# Recognition of an XRE Family Regulator by a Nanobody

A surface that mixes exposed hydrocarbon with carboxylates poses a double problem: a binder must cover the nonpolar patches while compensating any acid it deprives of water. One such surface belongs to the target here, a DNA-binding XRE family transcriptional regulator from Bacillales.

Target sequence: MSLGSTISKKRKSLKLSQEYVAEQLGVSRQAVSKWEKNQSEPSTLNLIKLADLFDSDIGELVSPSDNAEEQKDAKTQLDRGQKDIKM

Starting nanobody: EVQLVESGGGLVQPGGSLRLSCAASGFNLDGYIISWVRQAPGKGLEWVSYILSLLDLINYADSVKGRFTISRDNSKNTLYLQMNSLRAEDTASYYCARGLSLDPEKRVWGQGTLVTVSS

Computed backbone of the complex, before any changes:
């Protein structure tokens, strides 16, 4: 099963709209639609955010990247986002 | 079935240390973001730390950076929070939770463990 199909199946099983997913991730609905159609791939950061939103094991969505630069960039953006969520 | 259980809290003097545990059952920790969150008496929830073990991603709130260390035991499906150089302002109930969100309705939470830092 492709990544896009997995995202679509998981989103629909949770009864979430593409618009809601886009809003929660801070991306456009078009980006979510393109991911689900396999017309583009989400970044590592967006994969982490999807797994968190879906309450899913990220290893079950996709094989994790072992690219240190990609992981470092995702960590930096995730840490900035966490500060914005803090109550 | 899916559970998180915190332990290790207690009374400690300023400058002291404690190690908290977060034991998970019903799921494997490694692919989920797990957070430590605390609530001081009469205050709101404050994020402390997170780990996503599968990608070796770890970070801490600025207020605890350098003093607290999150780690995991590969064999026990358990996370630890080592708290050193404790201060009075660290007094709180400490919770581990699955995910980054503070929304209690969508989270697997533990029951919390109380840490009191007092002379």
């Amino acid at each position: 099963m492709s990544l896009g199909s997995t995202i679509s199946k998981k989103r629909k099983s949770l009864k979430l709209s593409q618009e809601y997913v886009a809003e929660q991730l801070g991306v456009s609905r078009q980006a979510v639609s393109k991911w689900e159609k396999n017309q583009s791939e989400p970044s590592t950061l967006n994969l982490i955010k999807l797994a968190d939103l879906f309450d899913s094991d990220i290893g079950e969505l996709v094989s994790p990247s072992d690219n240190a630069e990609e992981q470092k960039d995702a960590k930096t953006q995730l840490d900035r986002g966490q500060k914005d969520i803090k109550m | 079935e899916v559970q998180l259980v915190e332990s290790g809290g207690g009374l400690v003097q300023p400058g002291g240390s404690l190690r908290l545990s977060c034991a998970a059952s019903g799921f494997n920790l490694d692919g989920y973001i797990i957070s430590w969150v605390r609530q001081a008496p009469g205050k709101g929830l404050e994020w402390v730390s997170y780990i996503l073990s599968l990608l070796d991603l770890i970070n801490y709130a600025d207020s605890v950076k350098g003093r607290f260390t999150i780690s995991r035991d590969n064999s026990k499906n358990t996370l630890y929070l080592q708290m050193n150089s404790l201060r009075a302002e660290d007094t709180a109930s400490y919770y581990c939770a699955r995910g980054l969100s503070l929304d209690p309705e969508k989270r697997v939470w533990g029951q919390g463990t109380l840490v009191t830092v007092s002379s």

Residues are numbered sequentially along each chain, without an antibody numbering scheme. All structures, and all judgments of whether binding rose, fell or held, came from computation rather than measurement.

In the starting model, the binder's second complementarity-determining region (CDR2) covered target Ile48, Pro64 and Leu78. CDR1 lay along target residues 56 to 58, and CDR3 met target Asp52 and Asp55. Each candidate was built on and compared with the reference, the best design up to that point.

## 1. Position 52

Under the substitution of tryptophan for binder Leu52, the predicted interface became much weaker. This CDR2 leucine had rested against target Ile48, whereas the variant had no reliable binding arrangement. The rigid indole may have fitted poorly into a space suited to leucine.

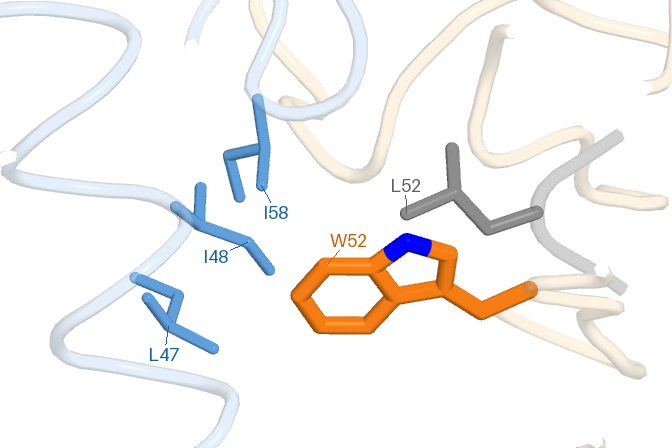
Tryptophan (orange) in place of Leu52 (gray), with target Leu47, Ile48 and Ile58 (blue). These views use one predicted model apiece and draw its polar contacts as dashes; the text follows the consensus of the predictions, so the two can differ.

## 2. Position 98

With proline in place of Arg98, the binder was predicted to underperform the reference by far. The CDR3 arginine had formed a salt bridge with target Asp55, and the variant could not be placed with confidence. Proline removes the charge and constrains the backbone, and either could have been responsible.

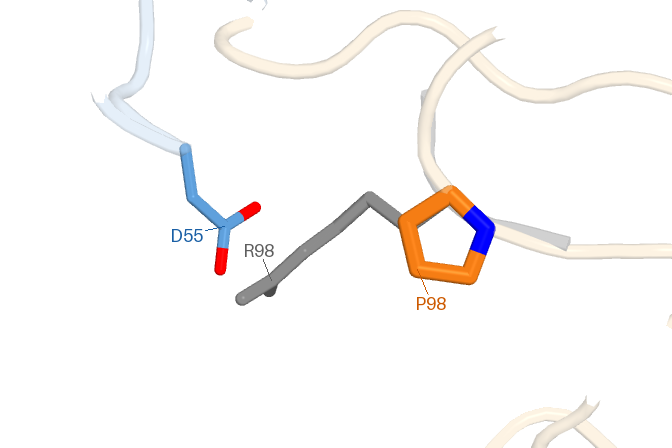
Proline in place of Arg98, laid onto the earlier pose, with target Asp55.

## 3. Position 52

Incorporating phenylalanine in place of binder Leu52 sharply reduced predicted affinity. The leucine's contact with target Ile48 gave way to an uncertain complex. A ring smaller than tryptophan's was thus not tolerated either, suggesting that nonpolar character alone was insufficient.

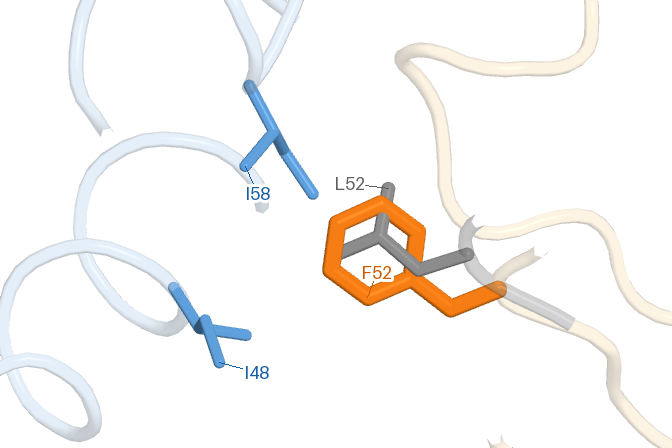
Phenylalanine in place of Leu52, with target Ile48 and Ile58.

## 4. Position 104

Here arginine in place of binder Pro104 was examined, and predicted binding was enhanced. Neither residue touched the target steadily, but binder Arg107 gained a salt bridge to target Asp55. The benefit may have been indirect, through a freer CDR3 or added positive charge near an acidic surface. This candidate became the reference.

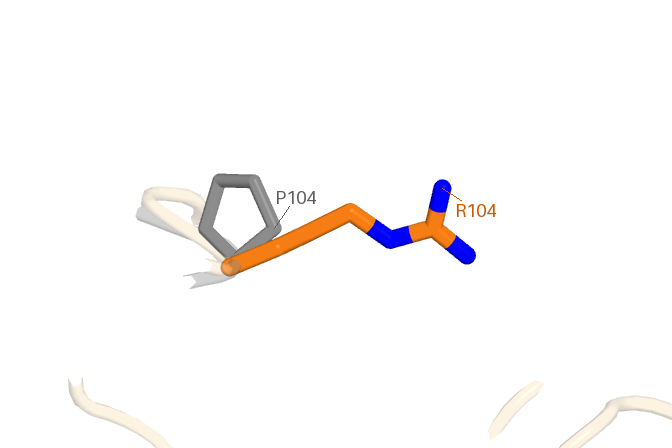
Arginine in place of Pro104, with no target residue close enough to be drawn.

## 5. Positions 32, 57 and 102

The variant with arginine in place of binder Tyr32, valine in place of Leu57 and tyrosine in place of Leu102 was expected to bind far less avidly than the reference. Tyr32 had covered target Ser56 and Asp57, hydrogen bonding to the latter's backbone, while the leucines had met target Lys75 and Met87, respectively. No dependable complex emerged, and the loss could not be assigned to one substitution.

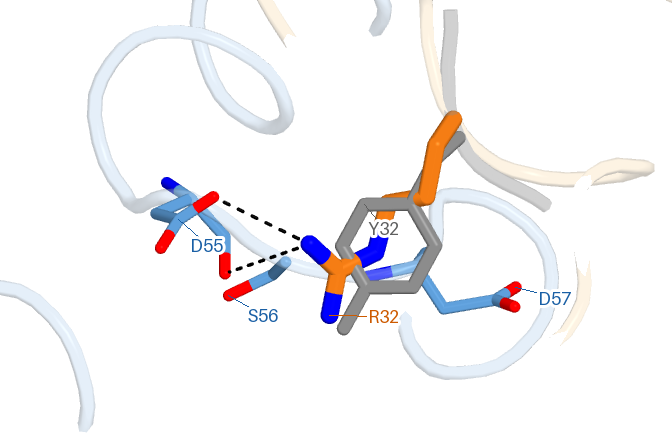
Arginine in place of Tyr32, with target Asp55, Ser56 and Asp57.

## 6. Position 55

Under the substitution of glutamine for binder Leu55, the modelled interface became far weaker. The CDR2 leucine had lain against target Ile48 and Pro64, but the variant's position remained unresolved. A flexible, polar amide was probably a poor cover for this nonpolar patch.

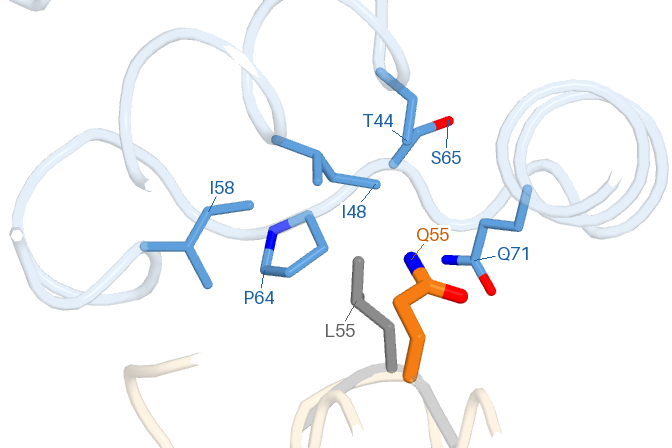
Glutamine in place of Leu55, laid onto the earlier pose, with target residues including Ile48, Ile58 and Pro64.

## 7. Positions 33, 55 and 102

With leucine in place of Ile33, histidine in place of Leu55 and tryptophan in place of Leu102, the binder was predicted to fall far short of the reference. Ile33 had touched target Asp52, Leu55 target Ile48 and Pro64, and Leu102 target Met87. The variant had no credible fit. Histidine's polarity may have hurt as glutamine's seemed to, but its effect was not isolated.

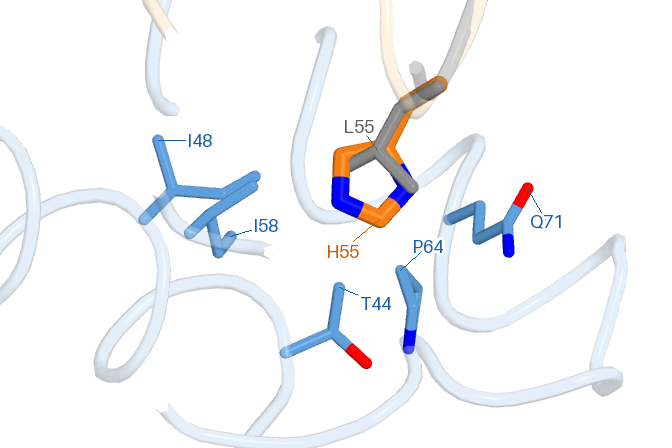
Histidine in place of Leu55, laid onto the earlier pose, with target residues including Ile48, Ile58 and Pro64.

## 8. Position 52

Incorporating methionine in place of binder Leu52 greatly lowered predicted affinity, and again no trustworthy arrangement was found. Methionine is nonpolar and close to leucine in volume, so bulk could not explain every loss here. The contact with target Ile48 apparently depended on leucine's compact, branched shape.

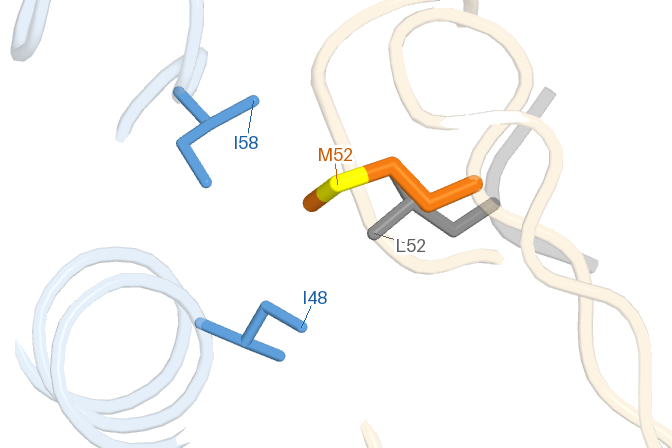
Methionine in place of Leu52, with target Ile48 and Ile58.

## 9. Position 107

Here threonine in place of binder Arg107 was examined, and predicted binding was greatly diminished. The arginine had formed salt bridges with target Asp52 and Asp55 and a hydrogen bond to the Asp52 backbone. Threonine only grazed target Asp55, presumably lacking the reach and charge to serve both acids.

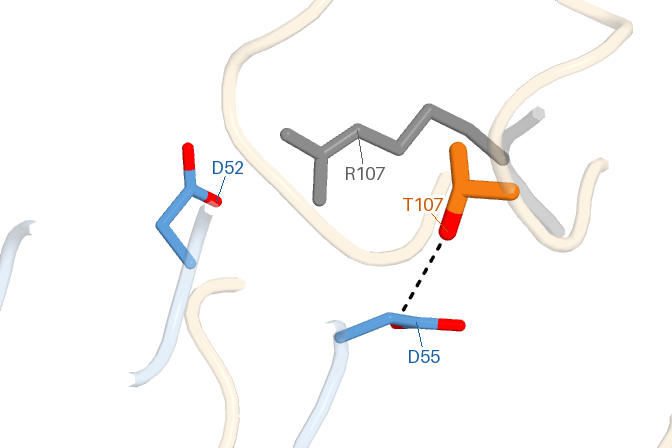
Threonine in place of Arg107, with target Asp52 and Asp55.

## 10. Position 101

The variant with lysine in place of binder Ser101 was expected to bind more avidly than the reference. Serine had made no lasting contact, whereas the new CDR3 residue formed a backbone hydrogen bond with target Asp52. Since that bond does not require lysine's amine, the substitution may have settled the loop while also adding favorable charge. It was carried forward.

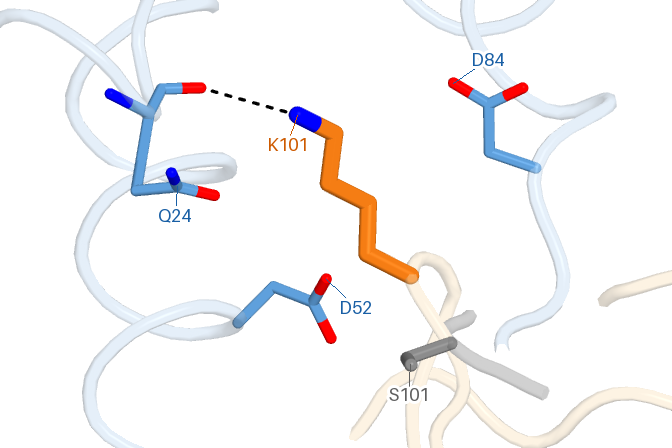
Lysine in place of Ser101, with target Gln24, Asp52 and Asp84.

## 11. Positions 32, 54 and 55

Under the substitution of phenylalanine for binder Tyr32, phenylalanine for Leu54 and tyrosine for Leu55, the predicted interface became stronger. Phe32 kept the contacts with target Ser56 and Asp57 and added Asp55. Leu54 had only brushed the surface, but Phe54 lay against target Ile58, Gly59 and Val62. Tyr55 retained target Ile48 and exchanged Pro64 for Thr44, Ile58 and Gln71.

In the framework, binder Trp47 gained contacts with target Arg80 and Gly81, although binder Lys65 came near the like charge of that arginine. Broader coverage by the rings plausibly explained the gain, but no single substitution could be credited. All three entered the reference.

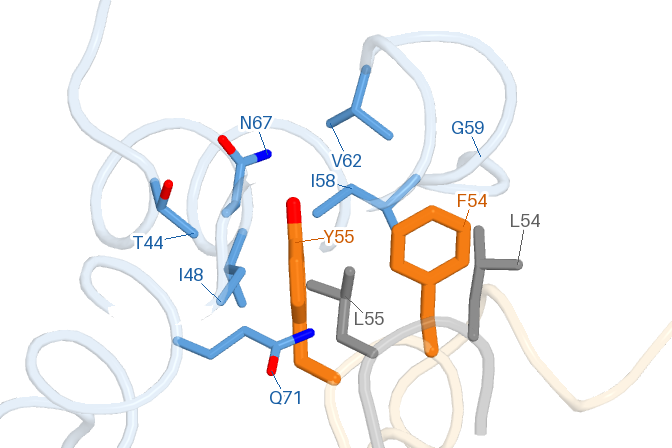
Tyrosine in place of Leu55 and phenylalanine in place of Leu54, with target residues including Thr44, Ile48, Ile58, Val62 and Gln71.

## 12. Position 31

With asparagine in place of Gly31, the binder roughly matched the reference in predicted binding. This CDR1 position kept its main-chain hydrogen bond with target Ile58, and asparagine added contact and a hydrogen bond with target Asp57. Meanwhile, binder Arg104 lost a hydrogen bond it had by then formed with target Gln24, perhaps offsetting the gain. Glycine was retained.

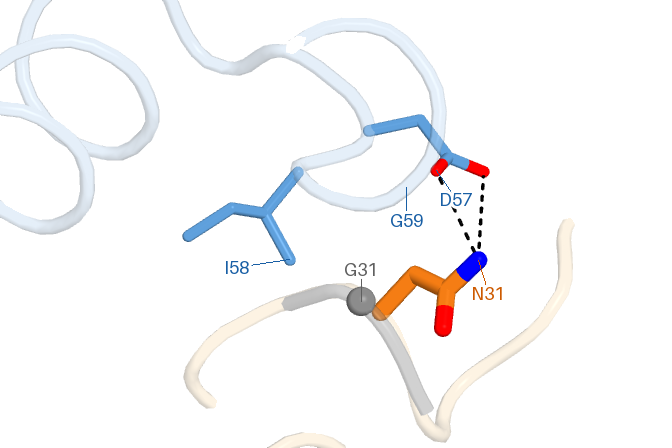
Asparagine in place of Gly31, with target Asp57, Ile58 and Gly59.

## 13. Positions 50, 100 and 107

Incorporating lysine in place of binder Tyr50, tyrosine in place of Leu100 and glycine in place of Arg107 steeply reduced predicted affinity. Lys50 still touched target Leu78 and added hydrogen bonds to its backbone and to Gln82. Tyr100 preserved leucine's interactions with target Asp52 and Leu78 and also reached Lys49.

Gly107, however, surrendered all of arginine's contacts with target Asp52 and Asp55, while binder Phe32 and Trp47 also lost contacts. Given candidate 9, the missing arginine was a likely cause, though the other substitutions may have contributed.

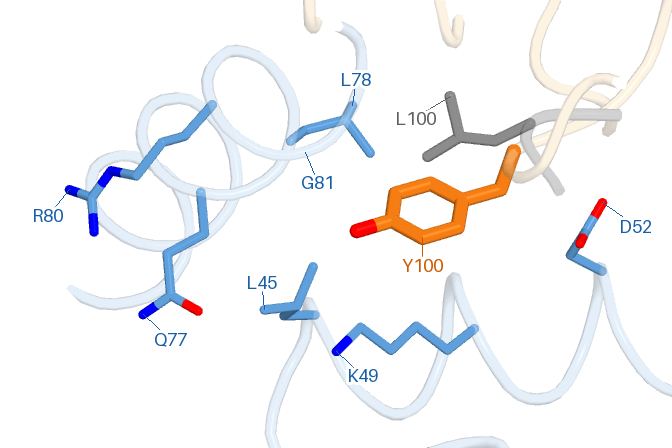
Tyrosine in place of Leu100, with target residues including Lys49, Asp52 and Leu78.

## 14. Position 107

Here leucine in place of binder Arg107 was examined, and predicted binding was severely diminished. Leucine made no steady contact where arginine had bridged target Asp52 and Asp55. The binder shifted, gaining some CDR3 contacts but losing framework contacts with target Arg80 and Ile85. Like threonine and glycine, leucine offered the carboxylates no countercharge, the probable common defect.

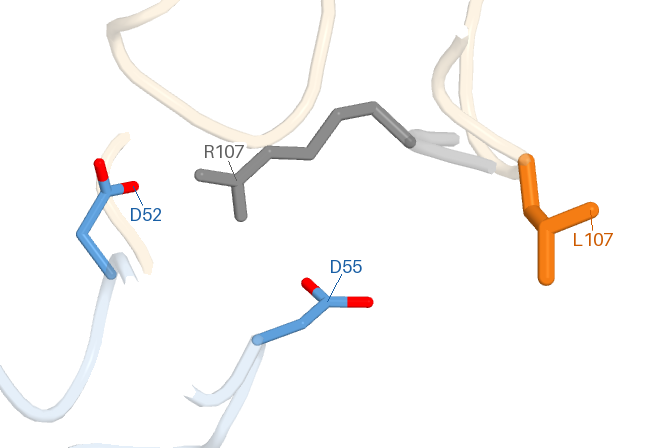
Leucine in place of Arg107, with target Asp52 and Asp55.

## 15. Position 99

The variant with aspartate in place of binder Gly99 was expected to bind much less avidly than the reference. The CDR3 glycine had only skimmed target Asp52, yet its replacement left no well-defined complex. A side chain may have crowded the site or disturbed the loop, with charge repulsion a possible further cost.

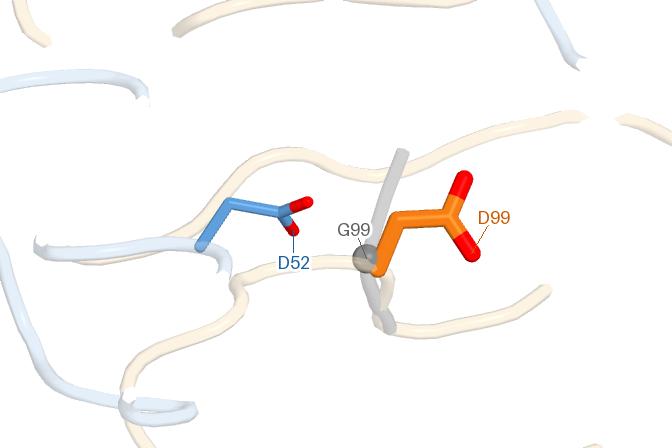
Aspartate in place of Gly99, laid onto the earlier pose, with target Asp52.

## 16. Position 99

Under the substitution of arginine for binder Gly99, the predicted interface became far weaker. Despite a charge complementary to target Asp52, which glycine had lightly touched, the variant found no convincing orientation. Losses with both charges suggested a need for glycine's small size or backbone freedom.

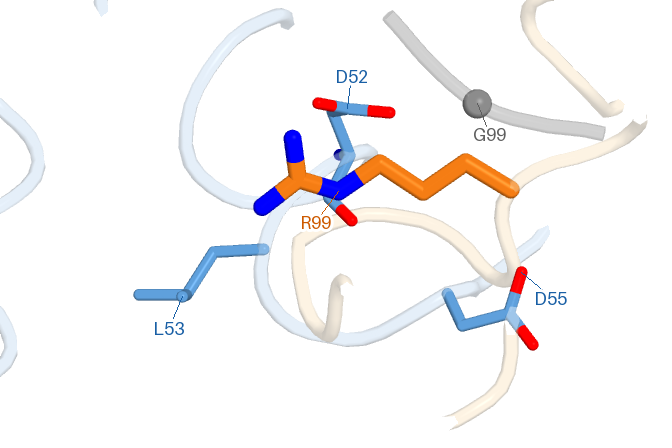
Arginine in place of Gly99, laid onto the earlier pose, with target Asp52, Leu53 and Asp55.

## What the target asked of a binder

The best design was candidate 11, carrying Phe32, Phe54, Tyr55, Lys101 and Arg104. Its interface was modelled with confidence, and its predicted binding far exceeded that of the starting nanobody.

Final sequence: EVQLVESGGGLVQPGGSLRLSCAASGFNLDGFIISWVRQAPGKGLEWVSYILSFYDLINYADSVKGRFTISRDNSKNTLYLQMNSLRAEDTASYYCARGLKLDREKRVWGQGTLVTVSS

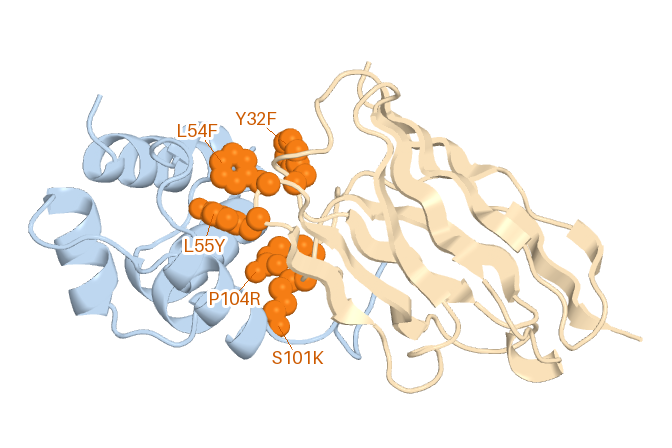
The final complex, with the target in pale blue, the binder in pale orange and the side chains that differ from the start as orange spheres.

The predictions favored positive side chains facing the target's acids. Binder Arg107 bridged target Asp52 and Asp55, and Arg98 also paired with Asp55. In the final model, binder Arg104 formed a salt bridge with target Asp52, and Lys101 one with target Asp79.

Around target Ile48 and Ile58, they favored shaped nonpolar cover: leucine at binder position 52, and aromatic rings at 54 and 55, tested only together with Phe32. Binder positions 31 and 100 supplied backbone hydrogen bonds, while Tyr50, Leu57 and Leu100 covered target Leu78. Framework Val37, Leu45, Tyr95 and Trp109 received the target's tail around Ile85 and Met87, although these positions were never varied.

The predictions disfavored uncharged replacements for binder Arg107, proline at 98, a small polar group such as glutamine's amide at 55, aromatic or unbranched substitutes for Leu52, and side chains of either charge in place of Gly99.